# Mutating an antibody Fv against GEO12050p1

Target, GEO12050p1 (melanogaster group): MSAFKIAYACRYCGNIVSYKSAKVNETPYDLLLSRTFNLIQEDRIRETNGERFQNLHCSKCRMELGLLCLQSERNVQLKGLSLLEKVHLVVYDSYEVPFEMASLRD

Starting Fv, with each chain numbered sequentially: VH: EVQLVESGGGLVQPDGSLRLSCAVSGYSSSEPLWINWIRQTPGKGLEWVASVVGGSKTYYNPSVKGRITISRDGSKNTFYLQMNSLRAEDTAVYYCAKLKHRLSGYSFDVWGQGTLVTVSS VL: DIQLTQSPSSLSASVGDRVTITCRASKSVRSFLHDALNWYQQKPGRAPKLLIYAASTLQSGVPSRFSGSGSGTHFTLTISSLQPEDFATYYCQQIYDDIVTFGQGTKVEIK

Predicted structure:
């Protein structure tokens, strides 16, 4: 049933931070996700020209994994979404060994 | 402080093979290295050849796929470009370059000095 | 593949001149957060050196006389006051998709 659930995890410590079902979009380098967990939002807000973002860190190992978009006038569809760098992630499938995420198209 | 040094270039006959090396030093980050090979000729300028992240995921320019393989030496920070069935158009200076992988922009921030590959009869 | 066409292919200029180089992409290189377009300087016998990334962000250690602008498919590198060490060839490069491409280069020569 859910044995083929695909998860995204921190490559440095294995902490699961999202699932494929939360993927809204992607580039070869980045995932755009509607839901994440096990992440810590840095209090400092990065703000410039109507763009407001917070850094996201793995809750377990504290490695920086990406950004939470608080506001984007350039792209209003980003609001509330998380952008995670594929280079910091591995993919789990219940039947497969984790592999590097960089430039993944699955 | 990060340095890349290419080696292994030289003269090779058509249909020959050659393995280039890229030694990475001064890299102390726990983030994976993303290493690329880029070649340069007077006729074609700069052309991306291949990339590898952490020694596992590889990407190739379609123009060289099937003849060229990029890899990493186990756990070491030495990267290879294996070139087979070499042709005259493979004559170039080959650079290795490190990709800076940041959400603020992806770019080649560190380059080696280059190594010359000449394919001639 | 995204083709990058630079203009002009070469130019002659004097020390102190303002120099402008353009790069046109065959498709938009605008990603979620930035335009995935970089600029490099190359001197004879040397590897390229990163000047500008994300269209307009100056690489650390690069003089402030260099600037980048543009978005989508049209980009510009500007040298506000050309110096003797700036005579070189300049390349734009895109990293929007998984096939990296470079412009053909613009050679800046001393007049």
């Amino acid at each position: 049933m859910s044995a083929f659930k695909i998860a995204y995890a921190c490559r440095y410590c294995g902490n699961i931070v999202s699932y494929k079902s939360a993927k809204v979009n992607e580039t070869p380098y980045d995932l755009l996700l509607s839901r994440t967990f096990n992440l810590i939002q840095e209090d400092r807000i990065r703000e410039t020209n109507g763009e407001r973002f917070q850094n996201l860190h793995c809750s377990k190992c504290r490695m920086e994994l990406g950004l939470l978009c608080l506001q984007s006038e350039r792209n209003v569809q980003l609001k509330g979404l998380s952008l995670l760098e594929k280079v910091h992630l591995v993919v789990y499938d219940s039947y497969e060994v984790p592999f590097e995420m960089a430039s993944l198209r699955d | 402080e990060v340095q890349l040094v290419e080696s292994g270039g030289g003269l090779v006959q058509p249909d020959g093979s050659l393995r280039l090396s890229c030694a990475v030093s001064g890299y102390s980050s726990s983030e994976p290295l993303w290493i690329n090979w880029i070649r340069q000729t007077p006729g074609k300028g700069l052309e991306w050849v291949a990339s590898v992240v952490g020694g596992s995921k590889t990407y190739y320019n379609p123009s060289v796929k099937g003849r060229i393989t990029i890899s990493r030496d186990g756990s070491k920070n030495t990267f290879y470009l294996q070139m087979n069935s070499l042709r005259a158009e493979d004559t170039a200076v080959y650079y290795c370059a490190k990709l800076k992988h940041r959400l603020s922009g992806y770019s080649f921030d560190v380059w080696g000095q280059g190594t010359l590959v000449t394919v001639s009869s | 593949d995204i083709q990058l066409t630079q203009s002009p292919s070469s130019l002659s200029a004097s020390v102190g001149d303002r120099v402008t180089i353009t790069c046109r992409a065959s498709k938009s290189v605008r990603s979620f957060l930035h335009d995935a377009l970089n600029w490099y300087q190359q001197k004879p016998g040397r590897a390229p050196k990163l000047l500008i990334y994300a269209a307009s962000t100056l690489q650390s250690g690069v003089p402030s006389r260099f600037s980048g602008s543009g978005s989508g498919t049209h980009f510009t590198l500007t040298i506000s006051s050309l110096q003797p060490e700036d005579f070189a060839t300049y390349y734009c490069q895109q990293i929007y998709d998984d096939i990296v491409t470079f412009g053909q280069g613009t050679k800046v020569e001393i007049k």

None of these antibodies was made or assayed, so all structures and binding effects are predictions.

## Step 1. CDR-H3 and CDR-L1

VH Tyr106→Arg was paired with VL Arg30→Leu. The tyrosine lay against target Tyr29 and hydrogen-bonded to Asp30 and Glu85, while the arginine adjoined the like-charged target Arg74. The pair was predicted to destabilize the complex greatly. The variant could not be placed reliably, but easing charge repulsion apparently did not offset whatever was lost.

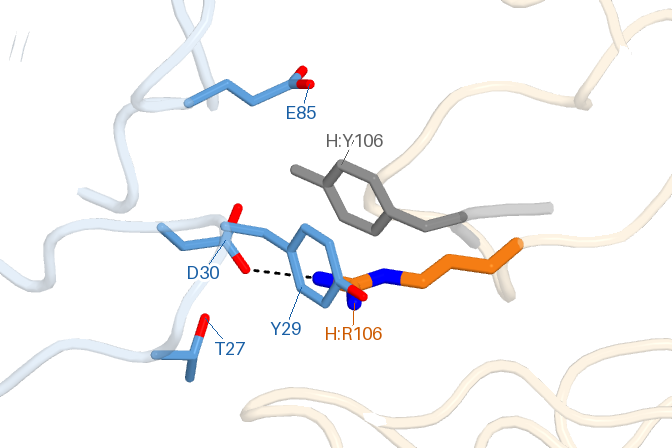
VH Tyr106→Arg near target Tyr29, Asp30 and Glu85, with the old side chain gray, the new one orange and target residues blue. Each close-up shows one of several predicted models, with close polar atoms joined by dashes; the discussion ignores those that don't recur across predictions.

## Step 2. CDR-H3 and CDR-L3

VH His101→Gly and VL Ile95→Ser shortened residues that touched target Val87 and Tyr29, respectively. Affinity was expected to fall. The binding geometry was uncertain, though lost packing or a more flexible CDR-H3 could have been responsible.

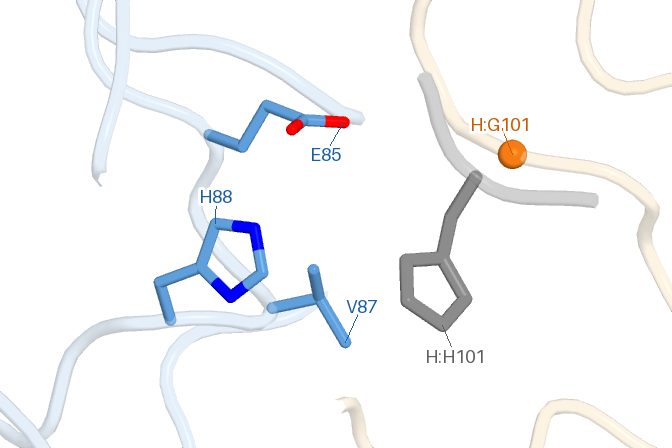
VH His101→Gly, overlaid on the earlier pose, near target Glu85, Val87 and His88.

## Step 3. CDR-H2 and CDR-L1

VH Gly54→Leu changed a residue without persistent target contact, and VL Leu33→Gly one whose backbone hydrogen-bonded to target Arg74. Together they were predicted to destabilize the complex severely. No dependable structure emerged. Glycine can make the same backbone bond, but may have loosened the loop presenting it.

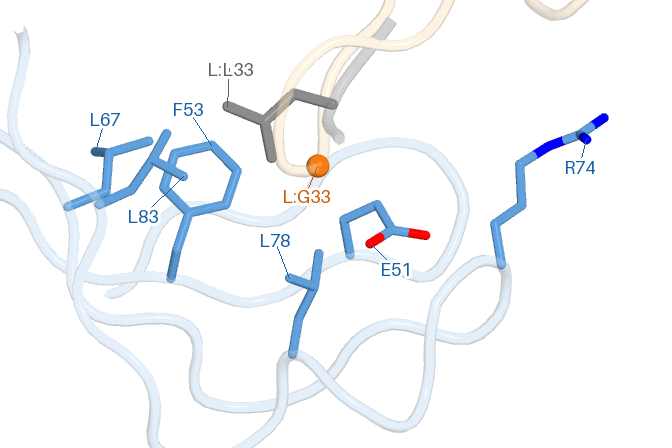
VL Leu33→Gly near target Glu51, Leu67, Arg74 and Leu83.

## Step 4. CDR-H3 and CDR-L1

VH Tyr106→Asp removed the ring beside target Tyr29, Asp30 and Glu85, and VL Phe32→Asn removed the ring resting on target Asn25, Glu26, Thr27, Leu32 and Leu83. A large reduction in affinity was expected. The new contacts were unresolved, but aspartate would face acidic neighbors, and asparagine would cover the leucines poorly.

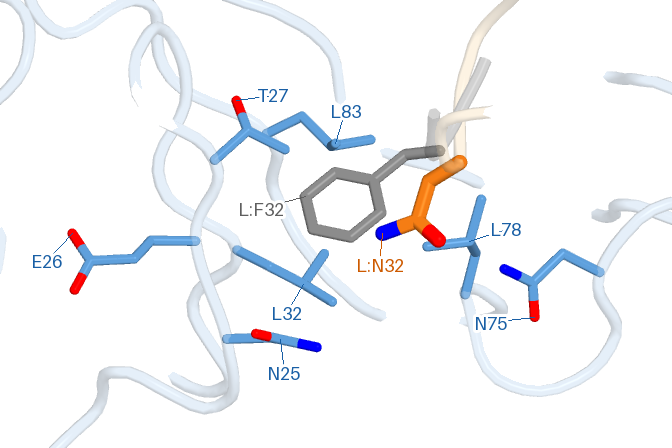
VL Phe32→Asn, overlaid on the earlier pose, near target Thr27, Leu32 and Leu83.

## Step 5. CDR-L1 and CDR-L3

VL Phe32→Arg put a charge at the same leucine-lined patch, while VL Ile95→Val trimmed a contact with target Tyr29. The combination was predicted to be strongly destabilizing. Its placement was doubtful, and burying a charge seemed the likelier cost, although neither mutation was tried alone.

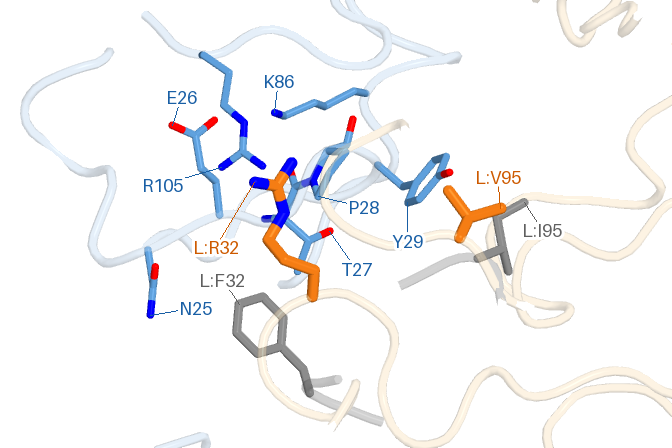
VL Phe32→Arg and Ile95→Val, overlaid on the earlier pose, near target Asn25, Thr27 and Tyr29.

## Step 6. CDR-H3 and CDR-L1

VH Arg102→Val altered a residue whose backbone bonded to target Glu85, and VL Phe32→Pro again replaced the ring over target Leu32 and Leu83. Affinity was expected to drop sharply, and the starting design remained the current lead. No orientation could be trusted, but proline may have both uncovered the patch and distorted CDR-L1.

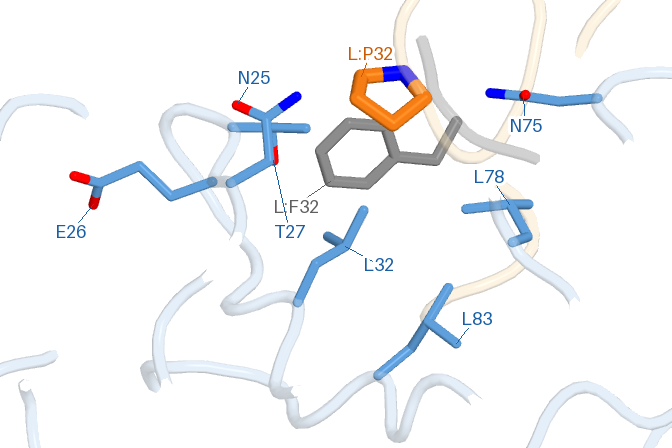
VL Phe32→Pro near target Thr27, Leu32 and Leu83.

## Step 7. CDR-H2 and CDR-L3

VH Gly54→Tyr added a ring where there had been no lasting contact, and VL Asp98→Glu lengthened a residue lying against target Pro28. The pair was predicted to stabilize the complex and became the current lead. VH Tyr54 only grazed target Arg11, VL Glu98 only grazed Pro28, and VH Val53 and Tyr59 lost contacts with target Ala102. These contacts did not explain the gain.

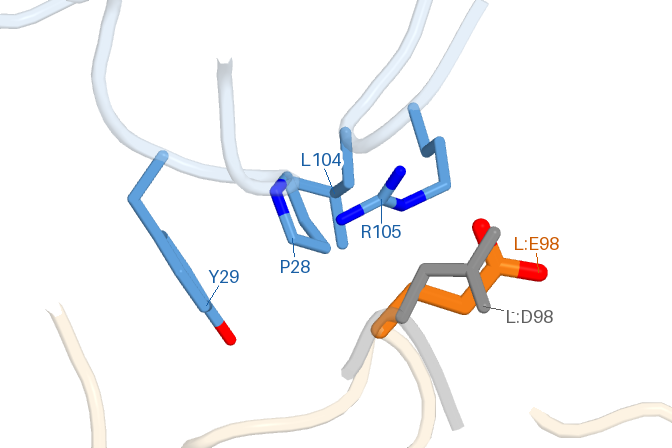
VL Asp98→Glu near target Pro28, Tyr29 and Arg105.

## Step 8. CDR-H1 and CDR-L3

VH Pro32→His changed a residue nestled against target Arg11, Tyr12 and Val87, and VL Asp97→Tyr one whose backbone bonded to target Tyr29. They were expected to reduce affinity and were dropped. The histidine kept only Tyr12, and the tyrosine brushed Pro28 and Tyr29 without the bond, suggesting that the bulkier residues fitted less closely.

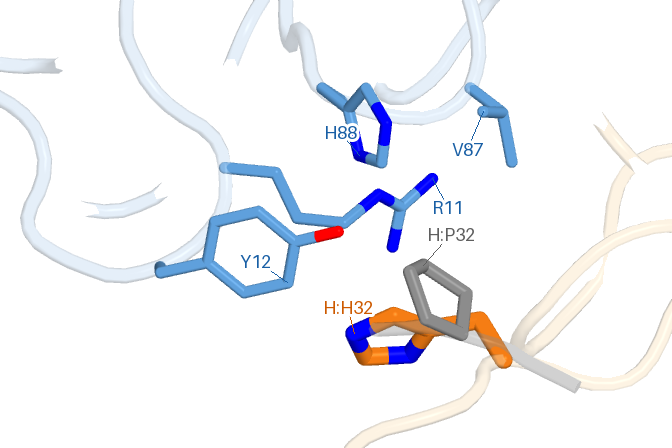
VH Pro32→His near target Arg11, Tyr12, Val87 and His88.

## Step 9. CDR-H3

VH Arg102→Gln accompanied VH Leu103→Pro. The arginine now hardly met target Glu85, whereas the leucine sat against target Asp30, Gly66, Leu67, Leu83 and Glu85. Predicted to enhance affinity, both mutations were kept. Glutamine remained marginal, and proline retained the leucine's partners except Gly66. VH Ser104 reached target Phe53 and VL Leu33 reached target Glu51, perhaps because a stiffer CDR-H3 reseated the interface.

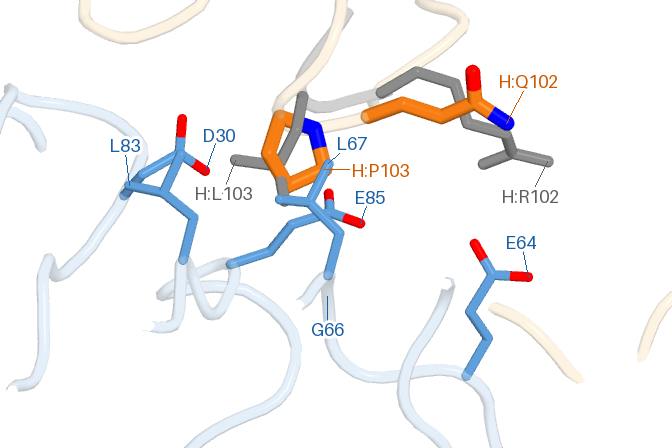
VH Leu103→Pro and Arg102→Gln near target Asp30, Leu67, Leu83 and Glu85.

## Step 10. CDR-H3

VH Gln102→Arg restored the original residue where glutamine had skimmed target Glu85. The reversion was predicted to stabilize the complex and was carried forward. Arginine formed a salt bridge with target Glu64, a plausible source of the gain, and VH Tyr54 acquired hydrogen bonds to target Tyr12 and the Val87 backbone. Since this design differed from that of step 7 only by VH Leu103→Pro, the proline was itself favorable in the predictions.

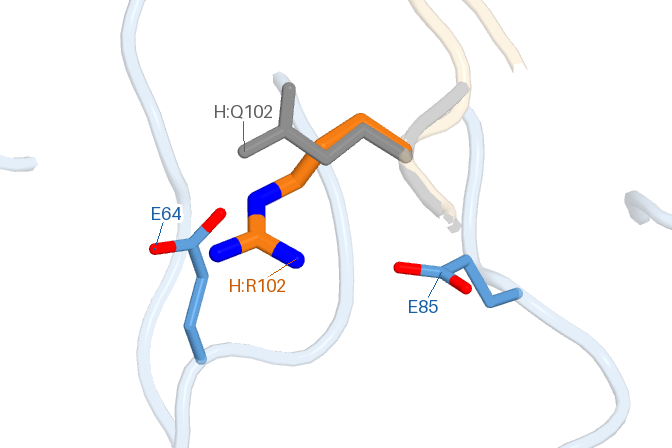
VH Gln102→Arg near target Glu64 and Glu85.

## Step 11. CDR-H2 and CDR-L2

VH Tyr59→Asn removed a ring lying on target Leu104, and VL Ser56→Leu removed a hydrogen bond to target Asn49. The pair was expected to enhance affinity and joined the current lead. The asparagine made only slight contact with target Arg105, while the leucine settled against Asn49. That packing may have outweighed the lost bond, but the mutations were not separated.

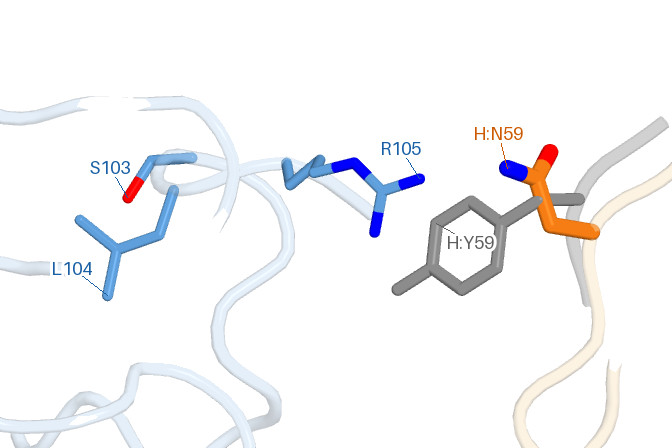
VH Tyr59→Asn near target Ser103, Leu104 and Arg105.

## Step 12. CDR-H2 and CDR-L1

VH Tyr54→Ile was combined with VL Arg30→Gly. The tyrosine touched target Arg11 and hydrogen-bonded to Tyr12 and the Val87 backbone, while the arginine bonded to the backbone of target Arg74. The variant was predicted to destabilize the complex and was discarded. Isoleucine made only a backbone bond to Arg11, and glycine scarcely reached Arg74. Either loss could have mattered.

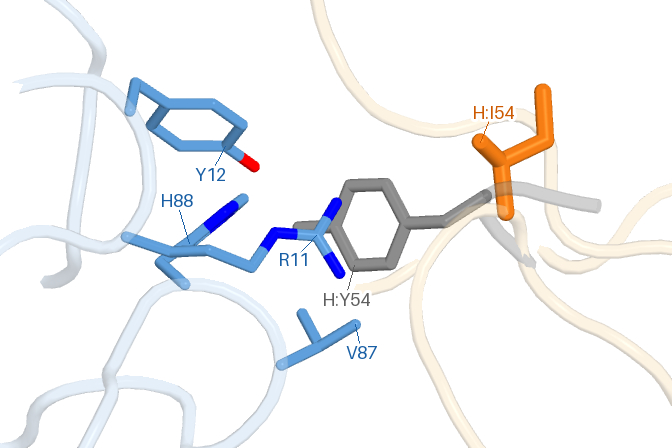
VH Tyr54→Ile near target Arg11, Tyr12 and Val87.

## Step 13. CDR-H3 and CDR-L1

VH Pro103→Ser and VL Phe32→Tyr added hydroxyls where the proline covered target Gly66, Leu67, Leu83 and Glu85 and the phenylalanine spanned target Asn25 to Thr27, Leu32 and Leu83. Affinity was expected to fall steeply, so neither was kept. Serine hydrogen-bonded to Asp30 and Glu85 but left Gly66 and Leu83. Tyrosine gained Leu78 but lost Asn25, Glu26 and a backbone bond to Arg74. New polar bonds apparently could not replace a close nonpolar fit.

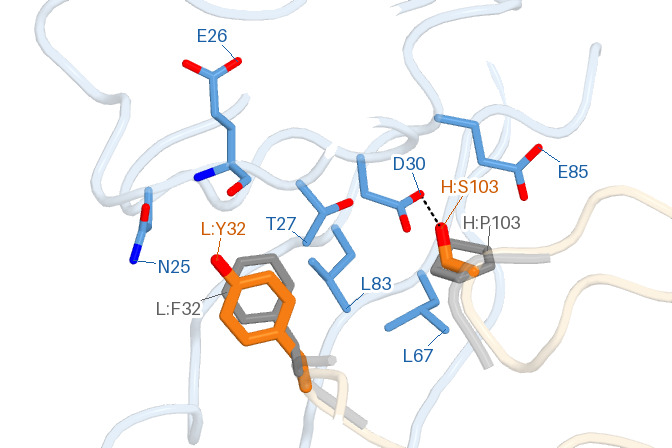
VL Phe32→Tyr and VH Pro103→Ser near target Thr27, Asp30, Leu67 and Leu83.

## Step 14. CDR-L2 and CDR-L3

VL Thr57→Tyr enlarged a hydrogen-bonding partner of target Asn49, and VL Ile95→Leu reshaped a neighbor of target Tyr29. Predicted to destabilize the complex markedly, they were set aside. Both local contacts survived, but the salt bridge from VH Arg102 to target Glu64 disappeared, hinting at a wider shift.

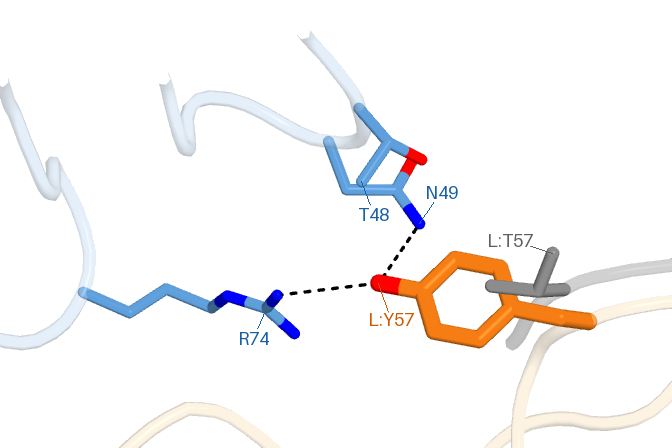
VL Thr57→Tyr near target Thr48, Asn49 and Arg74.

## Step 15. CDR-H3 and CDR-L3

VH Tyr106→Thr and VL Ile95→Ser shrank residues flanking target Tyr29, the former also bonded to target Asp30. A large loss of affinity was expected, and the current lead stood. Both replacements hardly reached Tyr29. VH His101 picked up Tyr29 and Asp30, apparently without compensating.

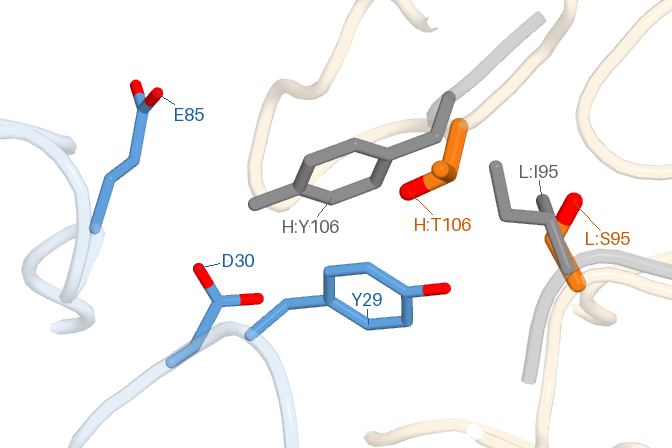
VH Tyr106→Thr and VL Ile95→Ser near target Tyr29, Asp30 and Glu85.

## Step 16. CDR-L3

VL Ile95→Gln alone made this contact with target Tyr29 polar. It was predicted to leave stability essentially unchanged and was not adopted. Glutamine hydrogen-bonded to Tyr29, seemingly an even trade for the nonpolar contact.

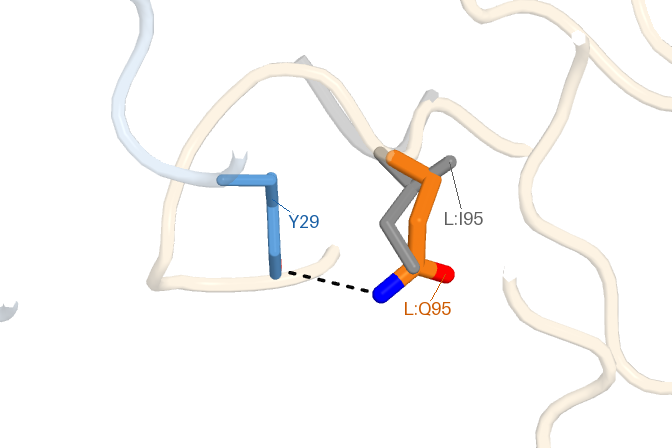
VL Ile95→Gln beside target Tyr29.

## Step 17. CDR-H2 and CDR-H3

VH Lys57→Gln neutralized a salt-bridge partner of target Glu100, and VH Tyr106→Leu replaced the ring serving target Tyr29 and Asp30. The pair was expected to reduce affinity greatly and was rejected. Glutamine merely brushed target Arg11, and leucine held Tyr29 but not Asp30. The lost bonds to these acidic residues probably contributed.

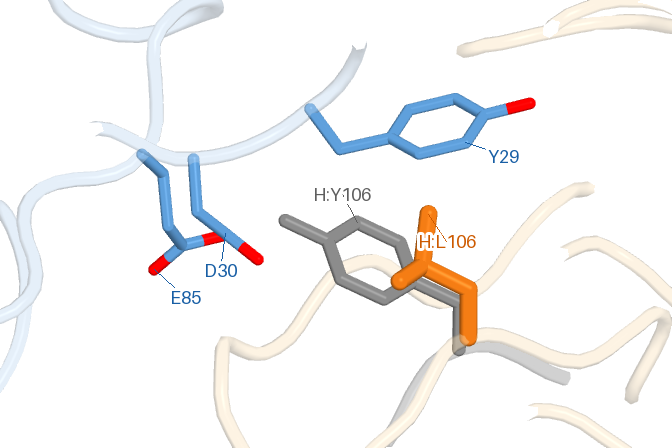
VH Tyr106→Leu near target Tyr29, Asp30 and Glu85.

## Step 18. CDR-H1

VH Pro32→Glu altered a residue now resting on target His88. It was predicted to destabilize the complex and was not retained. Glutamate touched target Tyr12 and His88 only lightly, and VL Arg30 and His34 lost their bonds to target Arg74. As with histidine earlier, losing proline's compact, rigid shape may have disturbed the fit.

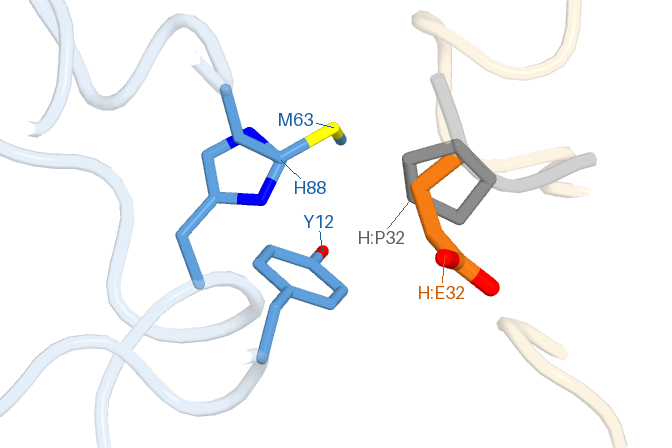
VH Pro32→Glu near target Tyr12, Met63 and His88.

## The final design and what the target favors

The design from step 11 was the best overall, carrying VH Gly54→Tyr, Tyr59→Asn and Leu103→Pro with VL Ser56→Leu and Asp98→Glu. Its interface was modelled confidently, and it was predicted to form a far more stable complex than the starting Fv.

Final sequence: VH: EVQLVESGGGLVQPDGSLRLSCAVSGYSSSEPLWINWIRQTPGKGLEWVASVVYGSKTNYNPSVKGRITISRDGSKNTFYLQMNSLRAEDTAVYYCAKLKHRPSGYSFDVWGQGTLVTVSS VL: DIQLTQSPSSLSASVGDRVTITCRASKSVRSFLHDALNWYQQKPGRAPKLLIYAALTLQSGVPSRFSGSGSGTHFTLTISSLQPEDFATYYCQQIYDEIVTFGQGTKVEIK

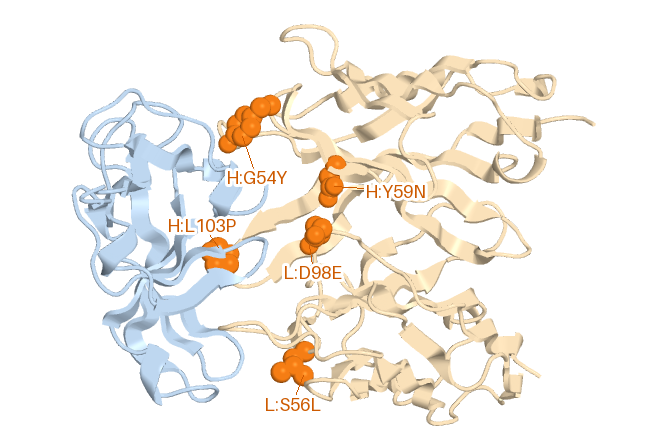
The final complex, with the target pale blue, the binder pale orange and side chains differing from the start as orange spheres.

The predictions favored nonpolar cover for target Leu32, Leu67 and Leu83, supplied by phenylalanine at VL 32 and proline at VH 103. They also favored tyrosine at VH 106, against target Tyr29 and Asp30, and at VH 54, against target Tyr12 and Val87, where ring and hydroxyl both found partners. Around this core, target Glu64 and Glu100 suited basic residues at VH 102 and 57, and target Arg74 was held by CDR-L1 hydrogen bonds and a salt bridge from VL Asp35. VL 95 accepted either isoleucine or glutamine.

The predictions argued against replacing VH Pro32, loosening CDR-L1 with glycine, or substituting VL Phe32 or VH Tyr106. Every variant altered at either aromatic position fared far worse, although each also carried another mutation.